Side-chain swaps in a minibinder against a lichenan-specific phosphotransferase IIA component

The target was the lichenan-specific phosphotransferase enzyme IIA component from Bacillota: MVDENSIFEIIAYGGNARAKAYEAIERAKNGDFDMAEKHLKEADDEMHKAHDVQTRIIQEEAQGIKQELSVLLVHAQDHLMTAMAERTLIENLIDLYRRVQELEAELKAIKRCCGDEKTDR

The starting design was a 64-residue minibinder: GRLTRKTALYYGKRFVDHAFAINPEMGEEMLRVYEAYEASDAGDDEEAAQDFIRALLLIWLAYQ

Structure prediction before any mutation:
């Protein structure tokens, strides 16, 4: 029987990871890509904690101790997978924000090179 | 609560969809297991629903 504390740990670590990933994209939106990367790493640390709990549960079953999967546990696992999917998408969005910033800088450089400052109003 | 076939299919579909977002190869493996369970005539056999979810979780662990 899977311990209820383990289920709530998965939920808590998954929630922490999700929160950190969303902090990361907010930093990237404001151009702070160093802090965005730091928050993504913090999200990964939280995900590793949740994953360790899951690994222990699965290893006990592989040793012949079959445990009943409750709807609550499956919901906790869904919560964690959702956080992982969102973190993956957020990383891609951060990369996109970086590219947009680079393109804006390139456009400004082109405008200065071509001497048309009148359109800069 | 206990896993019914309906509940297992619901969460299994979510696992498949999320897996594709994380790693498409994992998504493909989970999808094959999902489709096999969906096509099965196990009915409301709770052990079958349990084994289905366990198979998805084992795939997830392998891609960690």
């Amino acid at each position: 029987m899977v311990d209820e504390n383990s289920i709530f740990e998965i939920i808590a670590y998954g929630g922490n990871a999700r929160a950190k990933a969303y902090e990361a994209i907010e930093r990237a939106k404001n151009g702070d890509f160093d802090m965005a990367e730091k928050h993504l790493k913090e999200a990964d640390d939280e995900m590793h904690k949740a994953h360790d709990v899951q690994t222990r549960i699965i290893q006990e079953e592989a040793q012949g101790i079959k445990q009943e999967l409750s709807v609550l546990l499956v919901h906790a696992q869904d919560h964690l997978m959702t956080a992982m999917a969102e973190r993956t998408l957020i990383e891609n969005l951060i990369d996109l924000y970086r590219r947009v910033q680079e393109l804006e800088a390139e456009l400004k450089a082109i405008k200065r090179c071509c001497g048309d400052e009148k359109t800069d109003r | 609560g206990r896993l019914t076939r309906k509940t297992a299919l619901y969460y299994g579909k979510r696992f498949v969809d999320h897996a594709f977002a994380i790693n498409p190869e994992m998504g493909e493996e989970m999808l094959r297991v999902y489709e096999a369970y969906e096509a099965s005539d196990a009915g409301d056999d709770e052990e079958a629903a349990q084994d289905f979810i366990r198979a998805l979780l084992l795939i997830w662990l392998a891609y960690q």

The site covered two helical stretches of the target, from His51 to Glu61 and from Val71 to Leu89, and the loop between them. The binder's first helix lay along target Val74, Asp78 and Met81, while its third reached from target Leu69 in the loop across to Ile58 and His51. All structures and effects on binding were predicted by a model, not measured.

The first step combined Y11L, A21I and D51E, and given all three, the binder was predicted to bind about as well as the start. Leu11 kept the tyrosine's contacts with target Val74 and Asp78 but lost His75. Ile21 packed against target Ala85, Thr88 and Leu89, where alanine had hardly reached, and Glu51 gave up a faint contact with target Lys66. Gains and losses may have cancelled, but this step alone could not separate them. The start remained the running best.

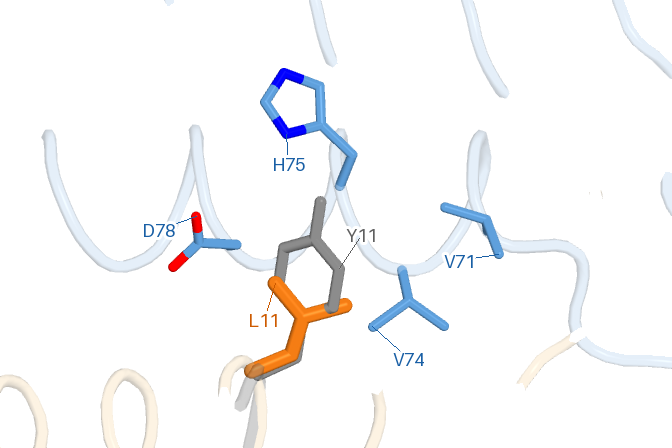
Y11L is shown beside target Val71, Val74, His75 and Asp78, with the old side chain gray, the new one orange and the target's residues blue. Only one of the repeated predictions is pictured each time, with dashes for its possible hydrogen bonds; the discussion ignores those that don't recur across predictions.

The A19V variant was predicted to bind less strongly. Ala19, in the first helix, had only grazed target Met81, and valine made no lasting contact. Nearby, binder His18 lost its packing and hydrogen bond with target Thr82, and binder Phe15 lost target Asp78. The branched side chain may have disturbed how the helix sat, and alanine stayed.

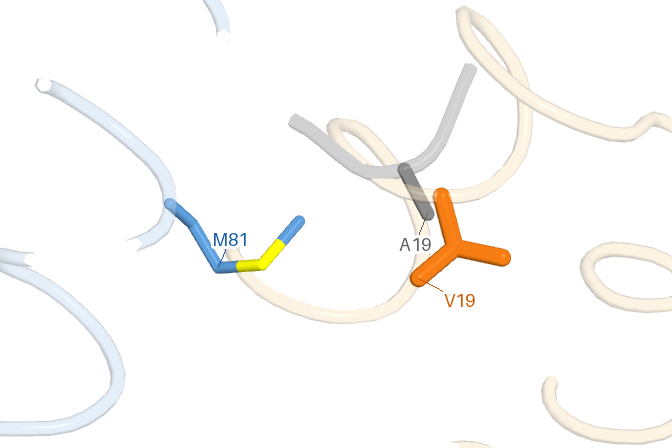
A19V is shown beside target Met81.

Applied to the running best, G1S was about neutral for predicted binding. The binder's first residue made a backbone-to-backbone hydrogen bond with target Val71, which needs no particular side chain. Serine kept that bond and added some packing on the same valine, but was not carried forward.

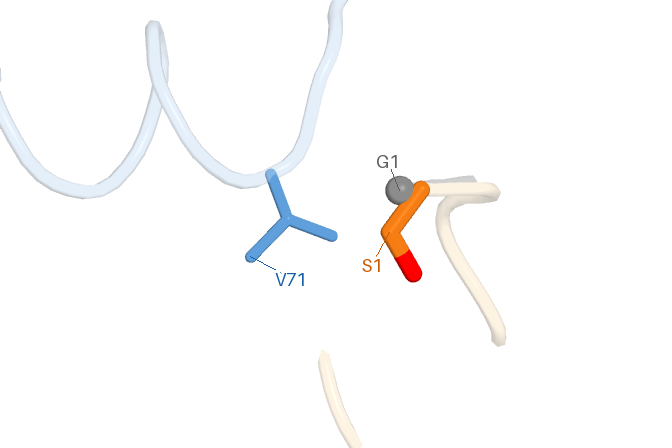
G1S is shown beside target Val71.

Per the model, Q64L probably left affinity about unchanged. At the binder's other end, Gln64 had both touched and hydrogen-bonded to target His51. Leucine kept only the packing, which suggested that this terminal hydrogen bond was worth little. Glutamine was retained.

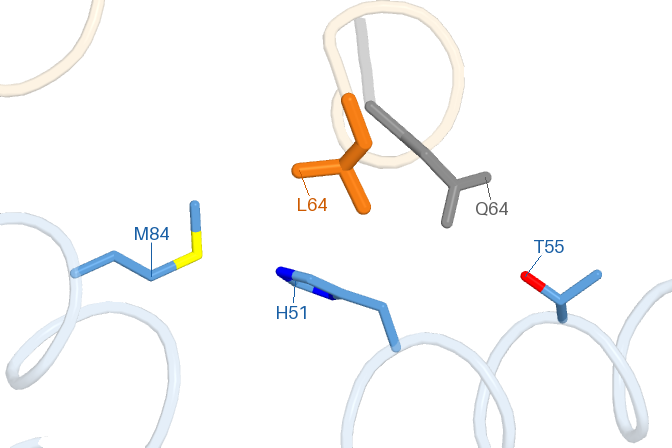
Q64L is shown with target His51, Thr55 and Met84.

Against the running best, the R2K variant roughly tied on predicted affinity. Arg2, in the binder's opening loop, brushed target Glu68 and Val71, and lysine brushed only Val71. The swap preserved the charge at a marginal position and was set aside.

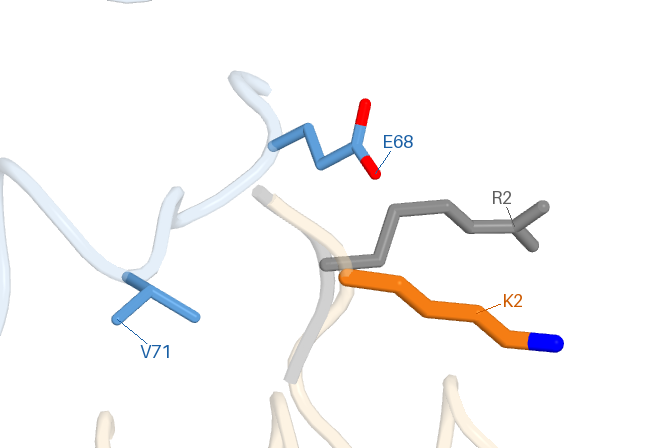
R2K is shown with target Glu68 and Val71.

Given Y11Q, the binder was expected to bind far worse. Tyr11 had spread its ring over target Val74, His75 and Asp78, and with glutamine the binder could not be placed reliably, so there were no new contacts to read. A flexible polar side chain presumably could not replace that broad packing surface. Tyrosine stayed.

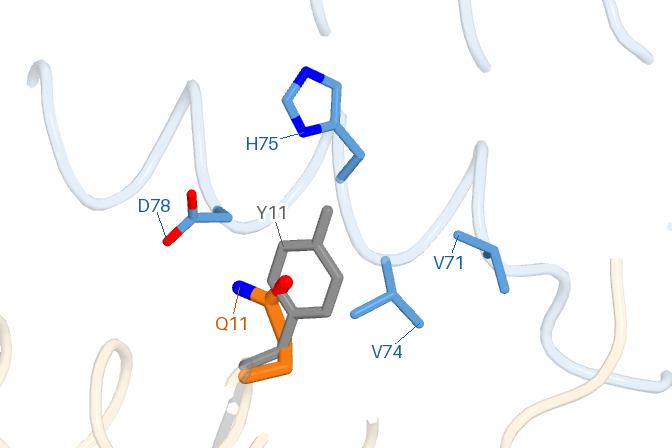
Y11Q is shown with target Val71, Val74, His75 and Asp78.

The Q50V variant was computed to bind less strongly and was dropped. Gln50, in the third helix, had rested against target Glu68 and Leu69 and hydrogen-bonded to the Leu69 backbone. Valine still touched Leu69 but had no side-chain group to make that bond. The salt bridge from binder Glu47 to target Lys66 also went, as did the hydrogen bond from binder Arg54 to the backbone of target Gln67, suggesting a looser hold on the whole loop.

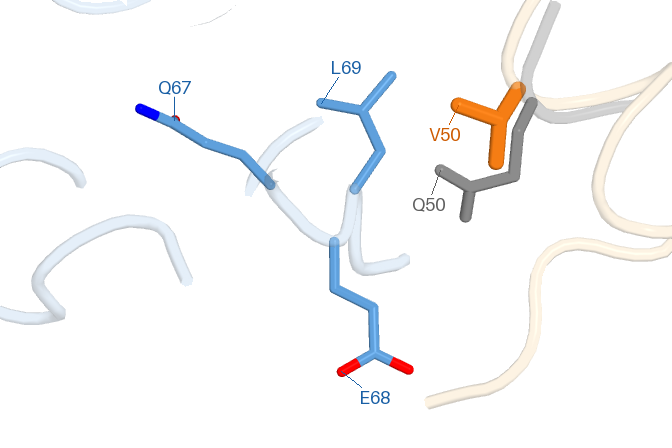
Q50V is shown beside target Gln67, Glu68 and Leu69.

Applied to the running best, E47Q was close to binding-neutral in the model and was not kept. It removed the salt bridge between the third helix and target Lys66, and glutamine found no stable partner. Exposed ion pairs often contribute little because water competes for both charges. Losing this one was therefore unlikely to explain the Q50V result.

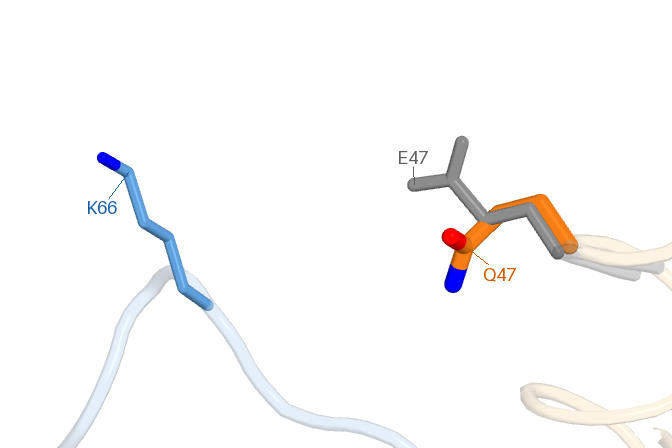
E47Q is shown beside target Lys66.

Per the model, F15L probably lowered affinity by a large margin. Phe15 had sat in the middle of the first helix's binding face, against target Gln77, Asp78 and Met81. The leucine variant had no trustworthy bound arrangement and was discarded. Since leucine is also hydrophobic, the ring's size and flat shape seemed to matter.

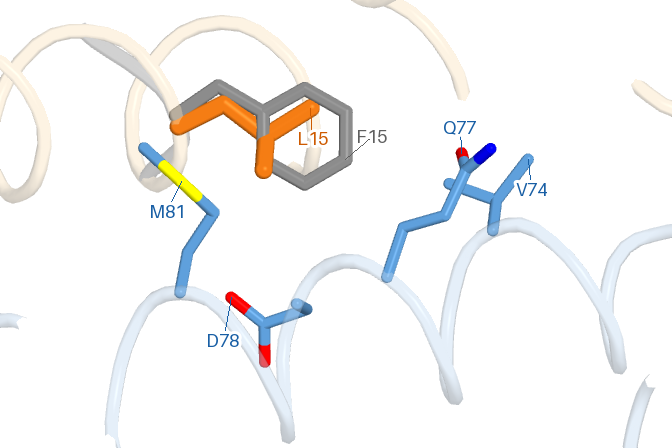
F15L is shown with target Val74, Gln77, Asp78 and Met81.

Against the running best, A21I alone won by a wide margin on predicted affinity and took its place. Where alanine had skimmed target Ala85 and Thr88, isoleucine packed against both and reached Leu89, plausibly burying a largely nonpolar patch. Binder Ile22, Met26 and Met30 also came onto target Met81, although binder His18 lost its hydrogen bond to target Thr82. The same swap had brought no net gain in the first step, so Y11L, D51E or both had apparently offset it.

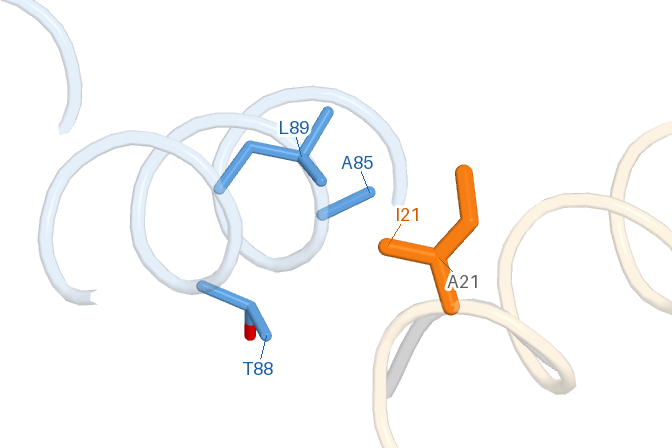
A21I is shown with target Ala85, Thr88 and Leu89.

When this Ile21 design was given W60H, it was predicted to bind better, and it became the running best. Trp60, near the end of the third helix, had covered target His51, Gln54, Gln77, Leu80, Met81 and Met84. The smaller histidine touched only His51 and Met84 but hydrogen-bonded to His51, while binder Leu61 picked up target Gln54. The new bond may have helped, but with packing and hydrogen bonds lost elsewhere too, the contacts did not fully explain the gain.

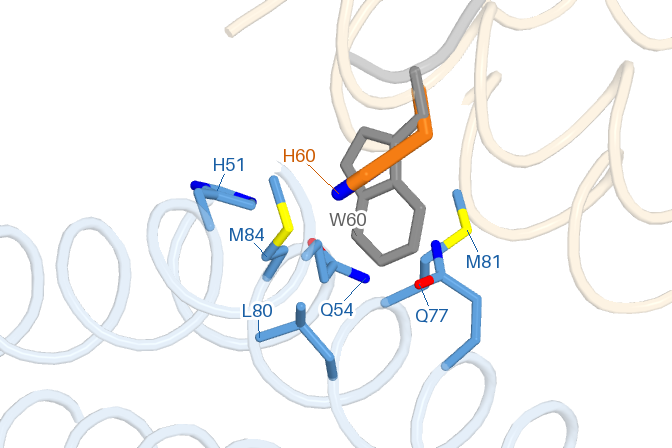
W60H is shown with target His51, Gln54, Gln77, Leu80, Met81 and Met84.

The I53K variant was predicted to bind far less strongly. Ile53 had made a hydrophobic contact from the third helix to target Leu69, and with lysine no dependable complex emerged. Pressing a charge against that leucine was the likely cost, and isoleucine stayed.

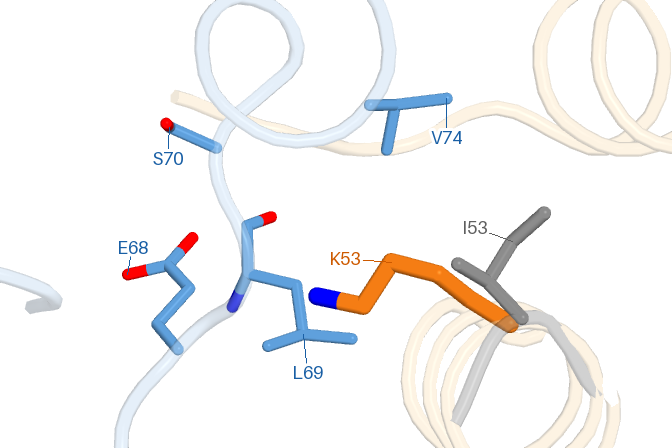
I53K is shown laid onto the earlier design's pose, with target Glu68, Leu69, Ser70 and Val74.

Applied to the running best, Y11I strongly disfavored predicted binding and was rejected. Tyr11 had still covered target Val74, His75 and Asp78, whereas the isoleucine variant could not be positioned with confidence. Polar and hydrophobic replacements had now both fared badly, pointing to the ring's shape and reach. Leucine had kept a bound pose in the first step, so a ring was not strictly required, though that swap may have carried a hidden cost.

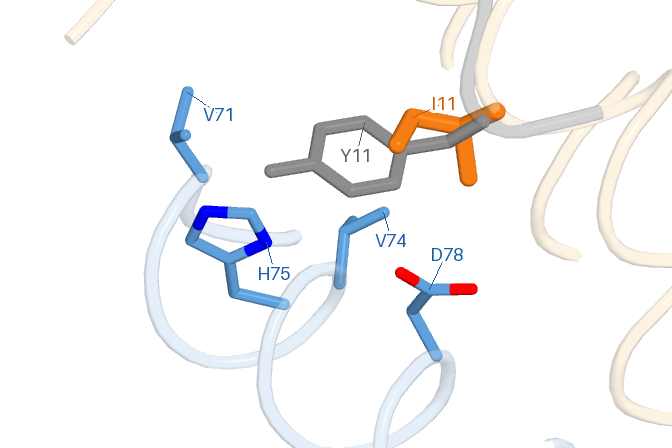
Y11I is shown with target Val71, Val74, His75 and Asp78.

Per the model, R2K, now tried on the design carrying Ile21 and His60, probably did little to affinity. Either side chain made only glancing contact with target Val71, much as before, and arginine was left in place.

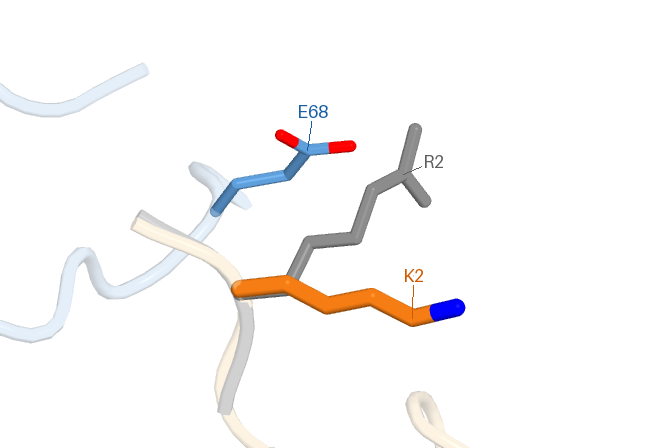
R2K is shown beside target Glu68.

Against the running best, the variant combining H18N, H60W and L61H won on predicted affinity, and all three swaps were carried forward. Asn18 kept the histidine's contacts with target Met81 and Ala85 and traded packing on Thr82 for a hydrogen bond, while binder Arg14 also gained a bond to that threonine. The restored Trp60 gave up the hydrogen bond to target His51 but again covered the broad patch around Leu80 and Met81. His61 lay against target Thr55 and Ile58, where leucine had touched Gln54. No swap was isolated, so this did not show that tryptophan was itself better than histidine at position 60.

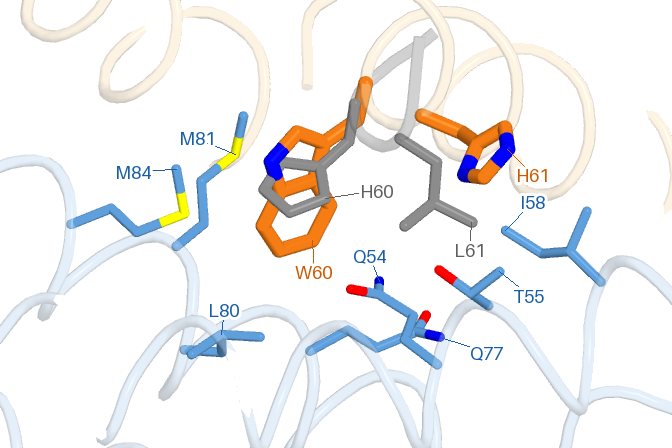
H60W and L61H are shown with target Gln54, Thr55, Ile58, Gln77, Leu80, Met81 and Met84.

Given R54K, the binder was expected to bind much as before. Like arginine, Lys54 formed a salt bridge from the third helix to target Glu61, hydrogen-bonded to the Gln67 backbone and touched Leu69. Either long, positive side chain seemed to serve, and the running best kept arginine.

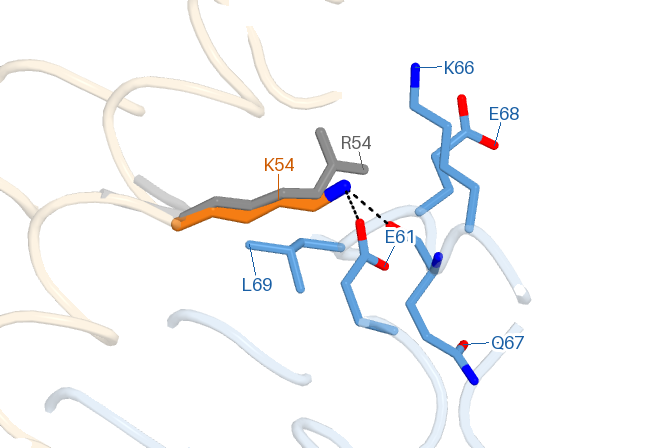
R54K is shown with target Glu61, Lys66, Gln67, Glu68 and Leu69.

The best design overall differed from the start by H18N, A21I and L61H, had a confidently modelled interface, and was predicted to bind far better: GRLTRKTALYYGKRFVDNAFIINPEMGEEMLRVYEAYEASDAGDDEEAAQDFIRALLLIWHAYQ

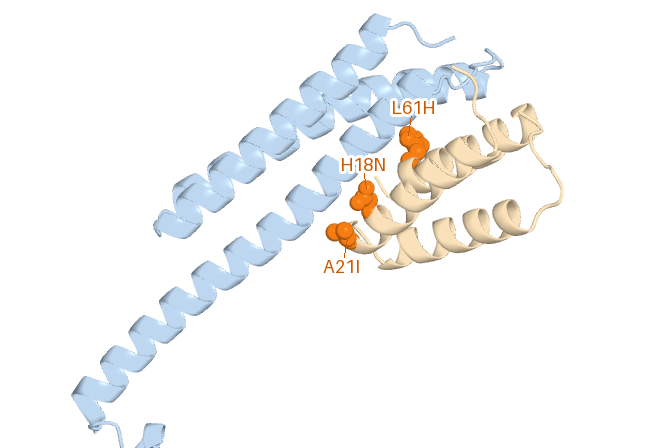
The whole final complex is shown with the target pale blue, the binder pale orange and the side chains that differ from the start as orange spheres.

Along the binder's first helix, the predictions favored aromatic rings at positions 11 and 15, covering the target from Val74 to Met81. They also favored a larger hydrophobic side chain at 21, where isoleucine reached target Ala85, Thr88 and Leu89 and gave the largest single gain. At the target's loop, they favored hydrophobic Ile53 against Leu69 and a side chain at 50, such as glutamine, that could hydrogen-bond to the backbone. Arginine and lysine both suited position 54, opposite target Glu61. Binder Asn18, Trp60 and His61 were favored as a set, although histidine did better at 60 when His18 and Leu61 were present.

The swaps tried at binder positions 1, 2, 47 and 64 made little predicted difference. The changes to avoid, on these predictions, were replacing the rings at 11 or 15 with smaller side chains, putting a charge at 53, removing the polar reach of Gln50, and enlarging Ala19 to a branched valine.